Client: A glutamate on one of the target's helices faces arginines and aromatic rings from my antibody Fv. The target is a putative Se/S carrier protein-like domain-containing protein from Oscillospiraceae.

Target sequence: MERPMILVSSITYALKGRDLLLSYRISSFVERIPHLSKQTGCGYALYVPKKTDEAETILKEAGIRVLGREKRASTI

Starting design: VH: QVQLEQSGAEVKKPGSSVKVSCKASGPNFDRSFISWVRQAPGQGLEWMGRIIPVLDMANYAQKFQGRVTFTADKSTATSYMELRSLKSEDTAVYYCARRDPPKFGFGMDVWGLGTTVTVSS VL: DIVMTQSPLSLPVIPGEPASISCRSSQSLLDSKGNNLLDWYLQKPGQSPQLLIYLASNRASGVPDRFSGSGSGTDFTLTISRVEAEDVGVYYCLQATYTPPYTFGGGTKLEIK

Backbone model:
């Protein structure tokens, strides 16, 4: 099972993004991504199980910097 | 039905500040994008910036950076624009306008009637 | 900042005839999903602006179908197929890309000959 992830630039933007998406009734979960790069060590993402494309658009329009998309395998 | 009700006209002296209110009726204030747009007499529209109340996050046009502050009070569904160090060039009608983007790119579909601010000595 | 240039500045028309207003941006307004991030607004005399067109070509609710938007990238056109007396006012384009600031064009005044 693949989990759609929207990569964001900071924990602050991840938390703001989650709150914004909730106001549109879009569920999301903040996840830390270990070893994203050597420079930062880790990154942040929003796991958005439903309406992921709509969520990305909302985040971008609000000025929350989206670094990209990723799918990650679920261990559950 | 969404409406934006703005505070009344103001006459100000140079160097002072003005705070204009914009009260929204109807749903979705928190997630709305509230823009402030001004229009000097006989001139075109000038975008000043916007605030997203649920984020308490504002962006300002560079021309106004440092002179303007937007705030939002979610409990009263009211946004405020405060412009400081007023100059005669700030004489204009100030509009608030709302965008509720359930989908990307939905324009500013609701506008206030405007608040006339006159700056004169 | 993205510069928006409108032409003509003034557009006198005869009722019943078509009208066309041009808007050009200093940078492409096309996003990665193929959307053109441009709005059109009308400000009738003594009134607040009202939204006519969003995403370059979509009519806002209640806007008559004689209004249409076209164009892509940097060149956009608002067309009124048959001008009516109630269409007088100043027309503005607005770019609203992801990165503020948003910027208006200088306006086009449509008036009856």

Consultant: That glutamate is E61. Numbering runs sequentially along each chain; antibody residues carry VH or VL, and unlabelled residues are the target's. Every structure and outcome here is computed, with no binding measurements behind it.

Client: Trial 1 is VH P102S + VL Y98S. The proline grazes Y24, and the tyrosine rests against K60 and E61. Is the variant a stronger binder or a weaker one?

Consultant: A weaker one, in the prediction, with no reliable placement on the target. Losing the tyrosine's broad surface may matter, but neither change is isolated. The starting design remains the parent, meaning the best so far, on which each trial builds.

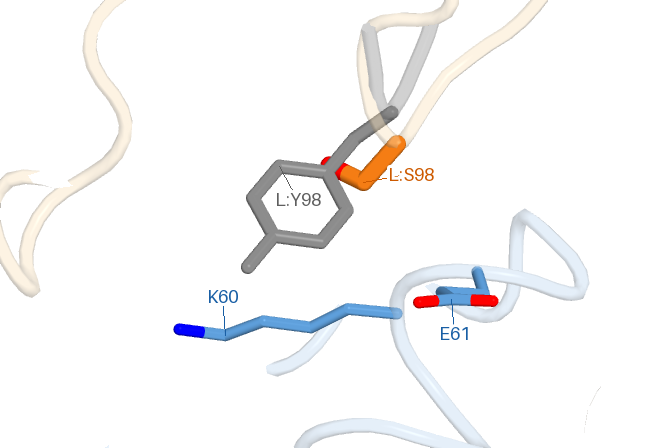
VL Y98S beside K60 and E61, with the old side chain gray, the new one orange and target residues blue. The close-ups each come from a single predicted structure, whose polar contacts are dashed; the text follows the consensus of the predictions, so the two can differ.

Client: Trial 2 is VH F33I + VL Y98N. Both rings touch E61, with the phenylalanine also meeting A62 and the tyrosine K60. How does the interaction change?

Consultant: It is predicted to diminish, and the binding arrangement becomes uncertain. Smaller side chains may leave E61 poorly enclosed.

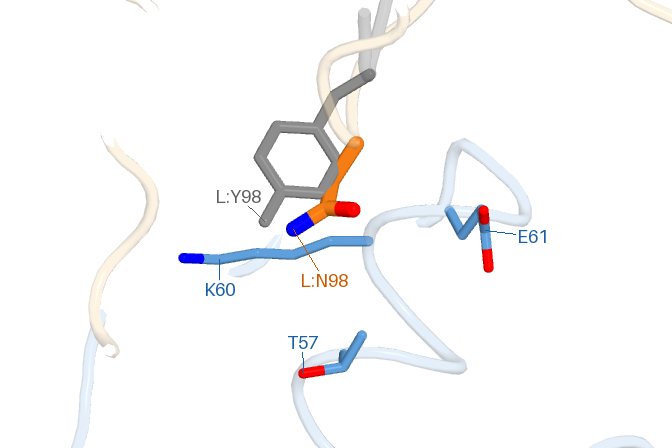
VL Y98N with T57, K60 and E61.

Client: Trial 3 is VH R50Y + VH R99Y. VH R50 hydrogen-bonds to the backbone of E61 and A62, while VH R99 forms a salt bridge with E61. What is the consequence?

Consultant: Modelled binding becomes weaker, without a dependable complex. Tyrosine lacks arginine's charge and donates fewer hydrogen bonds, though either change could be responsible.

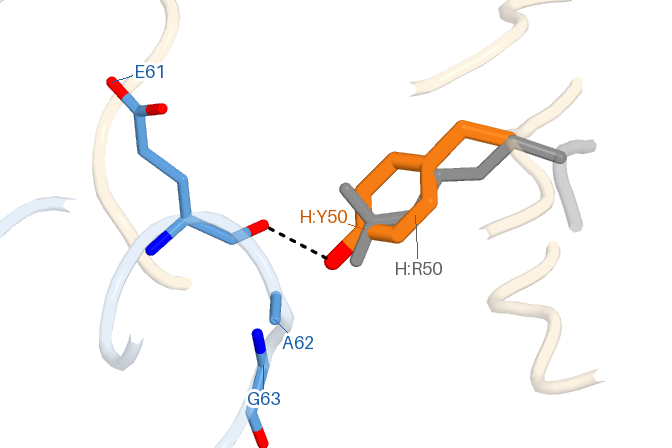
VH R50Y with E61, A62 and G63.

Client: Trial 4 is VH R31F + VH M57W. The arginine lies against S23 and Y24, its backbone hydrogen-bonding to Y24; the methionine touches K16. How does recognition change?

Consultant: Predicted recognition worsens, and the new contacts are unclear. Rigid rings may fit poorly where flexible chains sit.

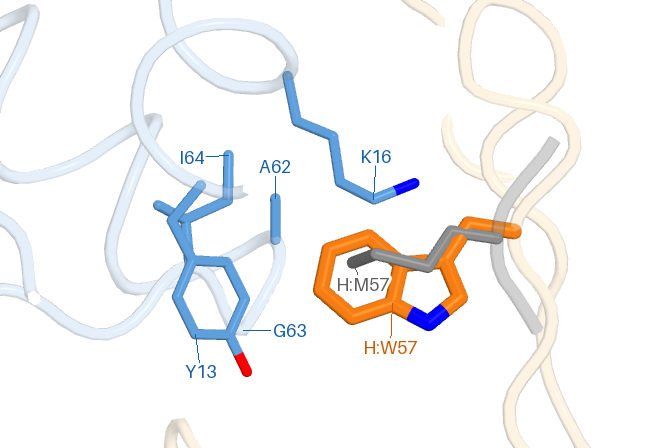
VH M57W with Y13, K16, A62 and I64.

Client: Trial 5 is VH R31L alone, replacing that arginine beside S23 and Y24. Would it hurt the grip?

Consultant: Yes, it is expected to weaken binding. No clear arrangement emerges, but the position may need arginine's reach or polar tip, which leucine lacks.

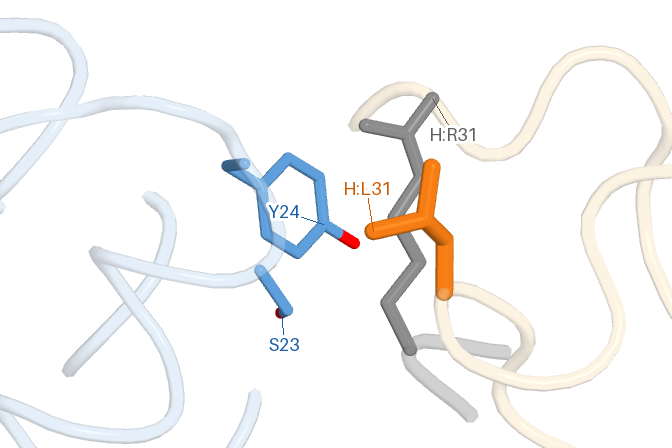
VH R31L with S23 and Y24.

Client: Trial 6, VH R99Q + VL Y98W, replaces the salt-bridge partner of E61 and the ring against K60 and E61. Which way does affinity move?

Consultant: Downward, as computed, with the antibody's placement unresolved. Lost charge or an oversized ring could explain it.

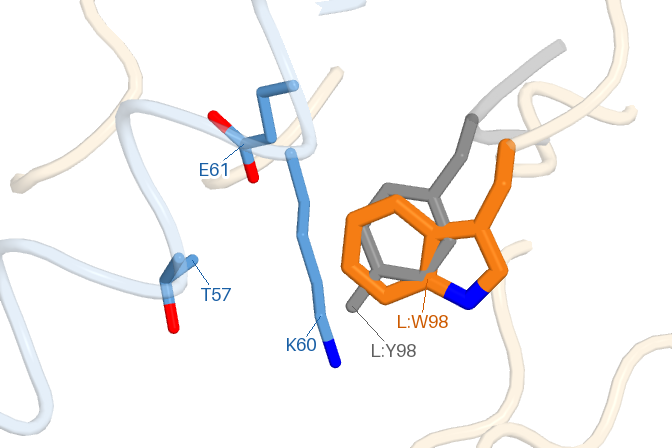
VL Y98W with T57, K60 and E61.

Client: Trial 7 is VH R31I + VH P102R. The old arginine meets S23 and Y24, and the proline brushes Y24. Stronger than the parent, or weaker?

Consultant: Weaker, by prediction, with no trustworthy contacts to read. Another hydrophobic replacement for VH R31 could account for that, so the effect of VH P102R stays open.

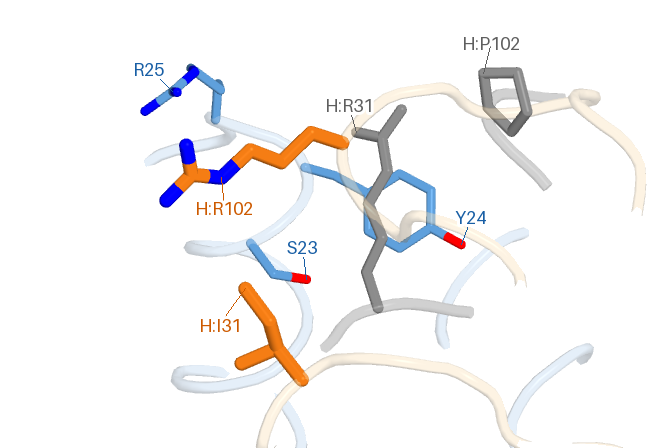
VH R31I + VH P102R with S23, Y24 and R25.

Client: Trial 8 is VL Y98D, removing only the ring against K60 and E61. What happens to the interaction?

Consultant: The modelled interaction is diminished, and its geometry is uncertain. Aspartate offers little packing surface and may repel E61, despite the nearby lysine.

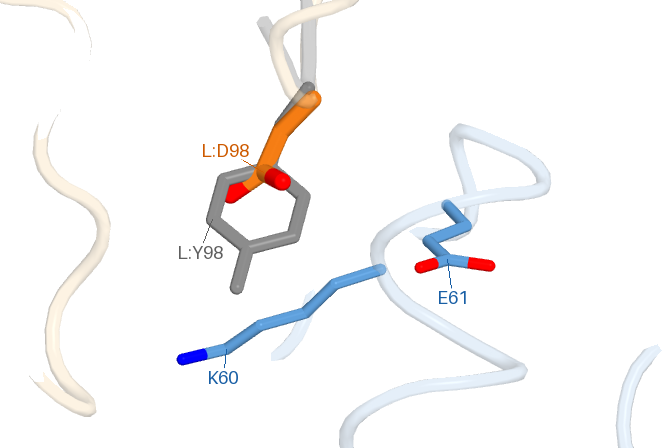
VL Y98D with K60 and E61.

Client: Trial 9 is VH F33T + VH F104W. The first ring contacts E61 and A62, the second T57. What follows for binding?

Consultant: It is predicted to weaken, with no settled fit. Threonine may leave a gap, or tryptophan may crowd the helix.

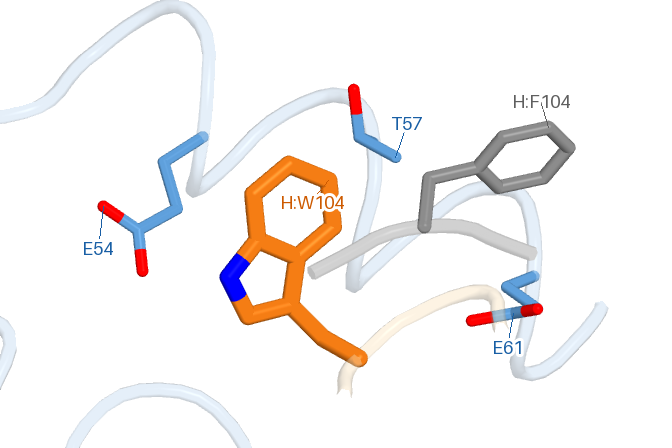
VH F104W, laid onto the parent's pose, with E54, T57 and E61.

Client: Trial 10 is VH R50Y + VH L55Y. The arginine bonds to the backbone of E61 and A62. The leucine touches K16 and L20, its backbone hydrogen-bonding to K16. How does recognition fare?

Consultant: It worsens in the model, which cannot place the antibody reliably. Lost hydrogen bonds and added bulk are both plausible causes.

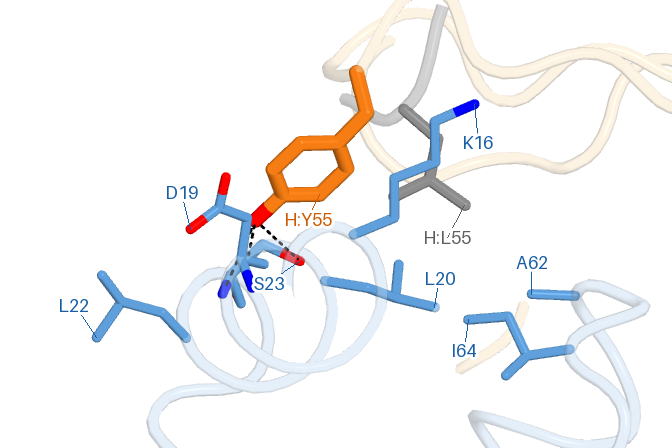
VH L55Y with K16, D19, L20 and S23.

Client: Trial 11 is VH K103P, in CDR-H3, where the lysine has no lasting target contact. Would that hurt the grip?

Consultant: No, the predicted grip improves greatly, and this becomes the parent. VH P103 rests on E54, while VH P101 gains I58 and E61, and VH P102 gains T57. Proline restricts the backbone, so it probably holds the loop in a shape that suits this helix.

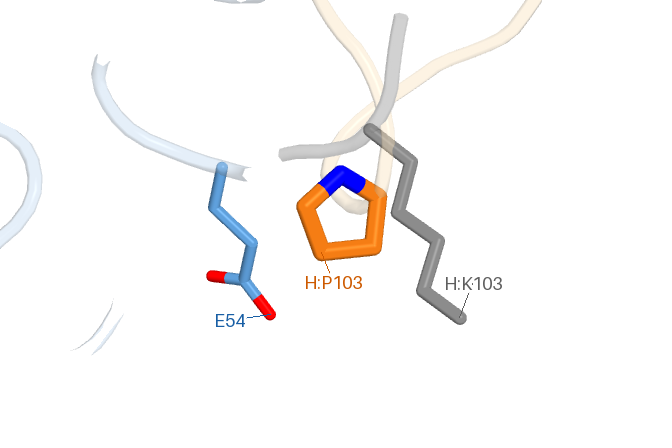
VH K103P with E54.

Client: Trial 12 is VH I52L + VH F104L. In this parent, the isoleucine touches A62 and the phenylalanine lies against Y24 and I58. Where does affinity go?

Consultant: Sharply downward, in the prediction, leaving no credible arrangement. Both changes keep hydrophobic character, which suggests that shape matters at one or both positions.

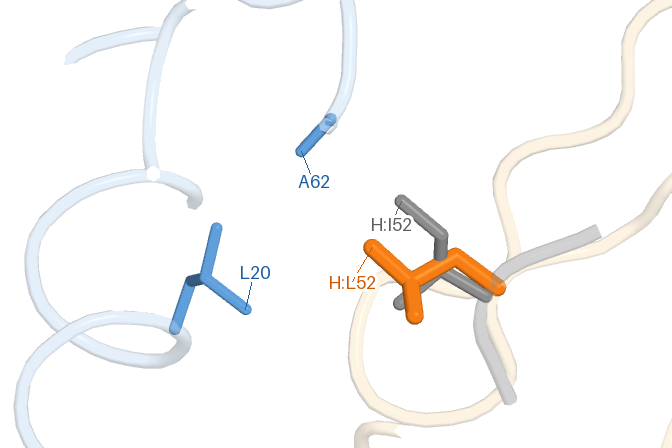
VH I52L with L20 and A62.

Client: Trial 13 is VH L55Y alone, replacing the leucine against K16 and L20. A stronger binder or a weaker one?

Consultant: A much weaker one, as modelled. Its contacts are unresolved, but tyrosine may be too large or polar for the space beside L20.

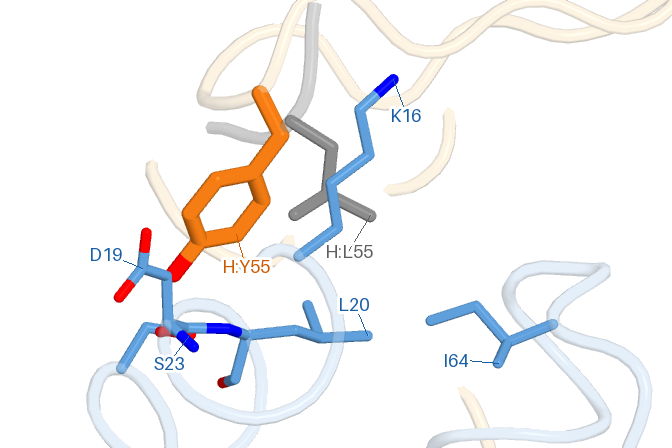
VH L55Y with K16, D19, L20, S23 and I64.

Client: Trial 14 is VH R99S, replacing the arginine paired with E61. How is the interaction altered?

Consultant: It is predicted to stay about the same, so the parent is kept. Serine makes no steady contact with the target. Perhaps the salt bridge only just repays the cost of taking its charges out of water.

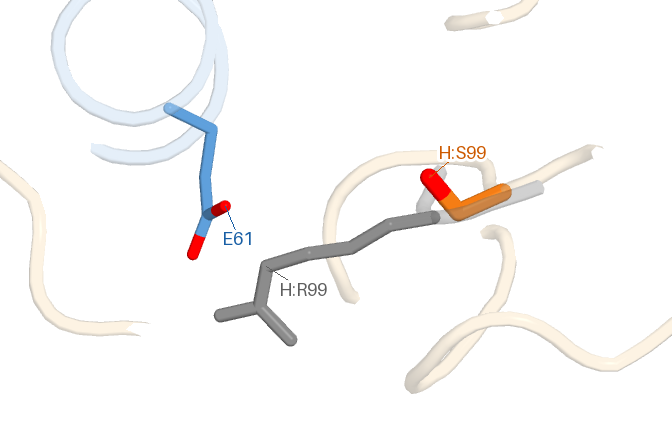
VH R99S with E61.

Client: Trial 15 is VH F33L. That ring now touches L20 as well as E61 and A62. What does this do to binding?

Consultant: Computed binding becomes far weaker, with no well-defined complex. The ring spans target helices, and leucine probably cannot fill that space.

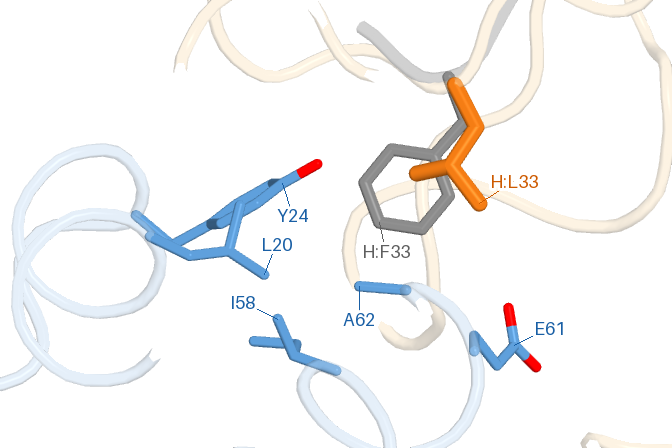
VH F33L with L20, Y24, I58, E61 and A62.

Client: Trial 16 is VH D100L + VH P102R. The aspartate skims Y24, and the proline sits against T57 and E61. How does recognition respond?

Consultant: Predicted recognition improves, and both changes carry forward. VH L100 still only skims Y24. VH R102 keeps the proline's contacts and adds a salt bridge to E61, plus a hydrogen bond to it from its own backbone, which proline cannot donate. Those bonds may explain the gain, though removing aspartate's charge near an acidic helix could also help.

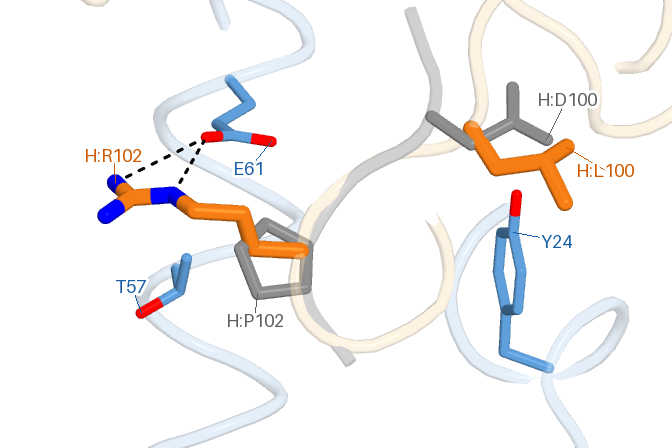
VH D100L + VH P102R with Y24, T57 and E61.

Client: Trial 17 is VH R99K + VL P100L. The arginine pairs with E61, and the proline has no persistent target contact. Would the grip suffer?

Consultant: No, it is expected to improve, making this the parent. Lysine keeps the salt bridge, leucine makes no steady contact, and VL K33 loses a hydrogen bond to T57. The contacts do not explain the gain.

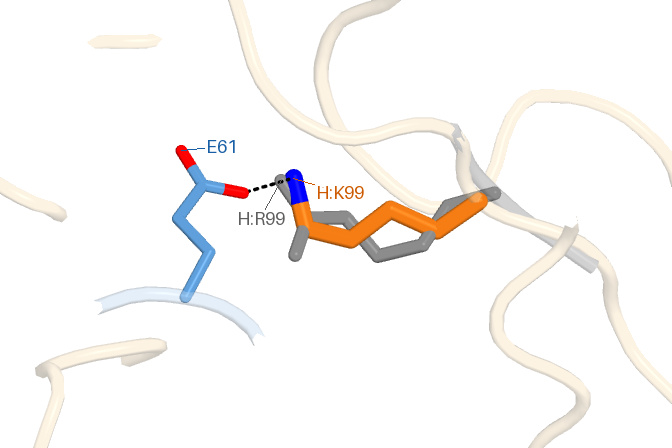
VH R99K with E61.

Client: Trial 18 is VH V54I + VL Y98L. The valine lightly touches L20 and S23, and the tyrosine lies against K60 and E61. Which way does affinity move?

Consultant: Predicted affinity stays roughly put, and so does the parent. Isoleucine settles against L20, while leucine keeps the contacts with K60 and E61. A ring may therefore be dispensable here, although the changes could offset each other.

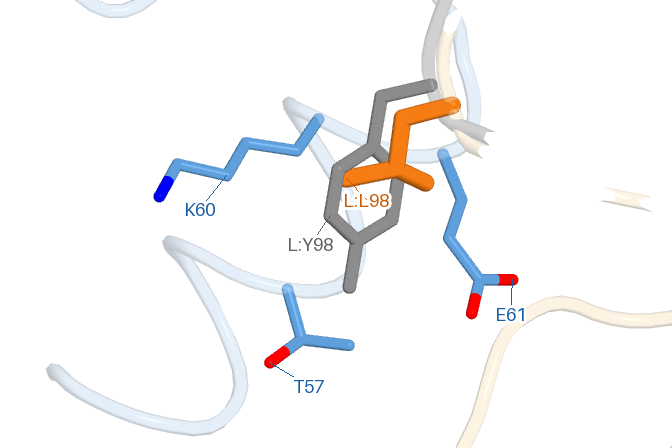
VL Y98L with T57, K60 and E61.

Client: Which design is best overall?

Consultant: The one from trial 17, carrying VH R99K + VH D100L + VH P102R + VH K103P + VL P100L. It is predicted to bind far better than the start, with a confidently modelled interface.

Final design: VH: QVQLEQSGAEVKKPGSSVKVSCKASGPNFDRSFISWVRQAPGQGLEWMGRIIPVLDMANYAQKFQGRVTFTADKSTATSYMELRSLKSEDTAVYYCARKLPRPFGFGMDVWGLGTTVTVSS VL: DIVMTQSPLSLPVIPGEPASISCRSSQSLLDSKGNNLLDWYLQKPGQSPQLLIYLASNRASGVPDRFSGSGSGTDFTLTISRVEAEDVGVYYCLQATYTLPYTFGGGTKLEIK

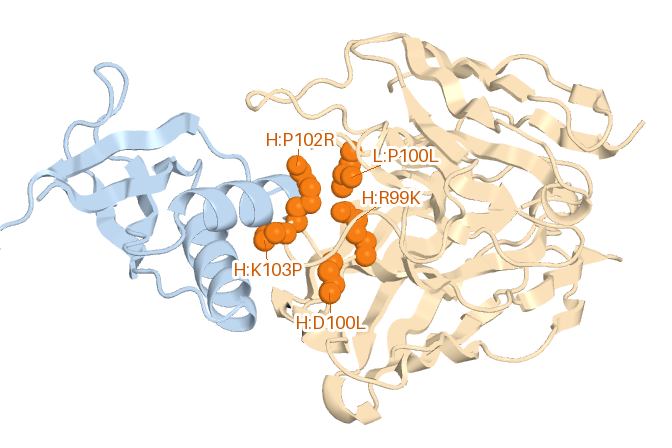
The whole final complex, with the target pale blue, the binder pale orange and side chains that differ from the start as orange spheres.

Client: So what does this target want from a binder?

Consultant: The predictions favor a CDR-H3 fitted closely to the acidic helix. VH P103 meets E54 and probably shapes the loop, while VH P101 and VH F104 cover Y24 and I58. Positive side chains suit this surface: VH R102 and VH K99 pair with E61, and VL K33 with D53, although the salt bridge from VH position 99 appears dispensable in an earlier parent.

Around that loop, they favor phenylalanine at VH 33 between the helices, leucine at VH 55 against K16 and L20, and arginine at VH 31 beside S23 and Y24. VL 98 seems to need packing surface, from tyrosine or perhaps leucine. Keeping VH R50, VH I52, VH M57 and VH F104 is reasonable, though that evidence comes only from paired changes.

They disfavor hydrophobic replacements at VH 31, smaller side chains at VH 33, tyrosine at VH 55, and small polar or acidic residues at VL 98.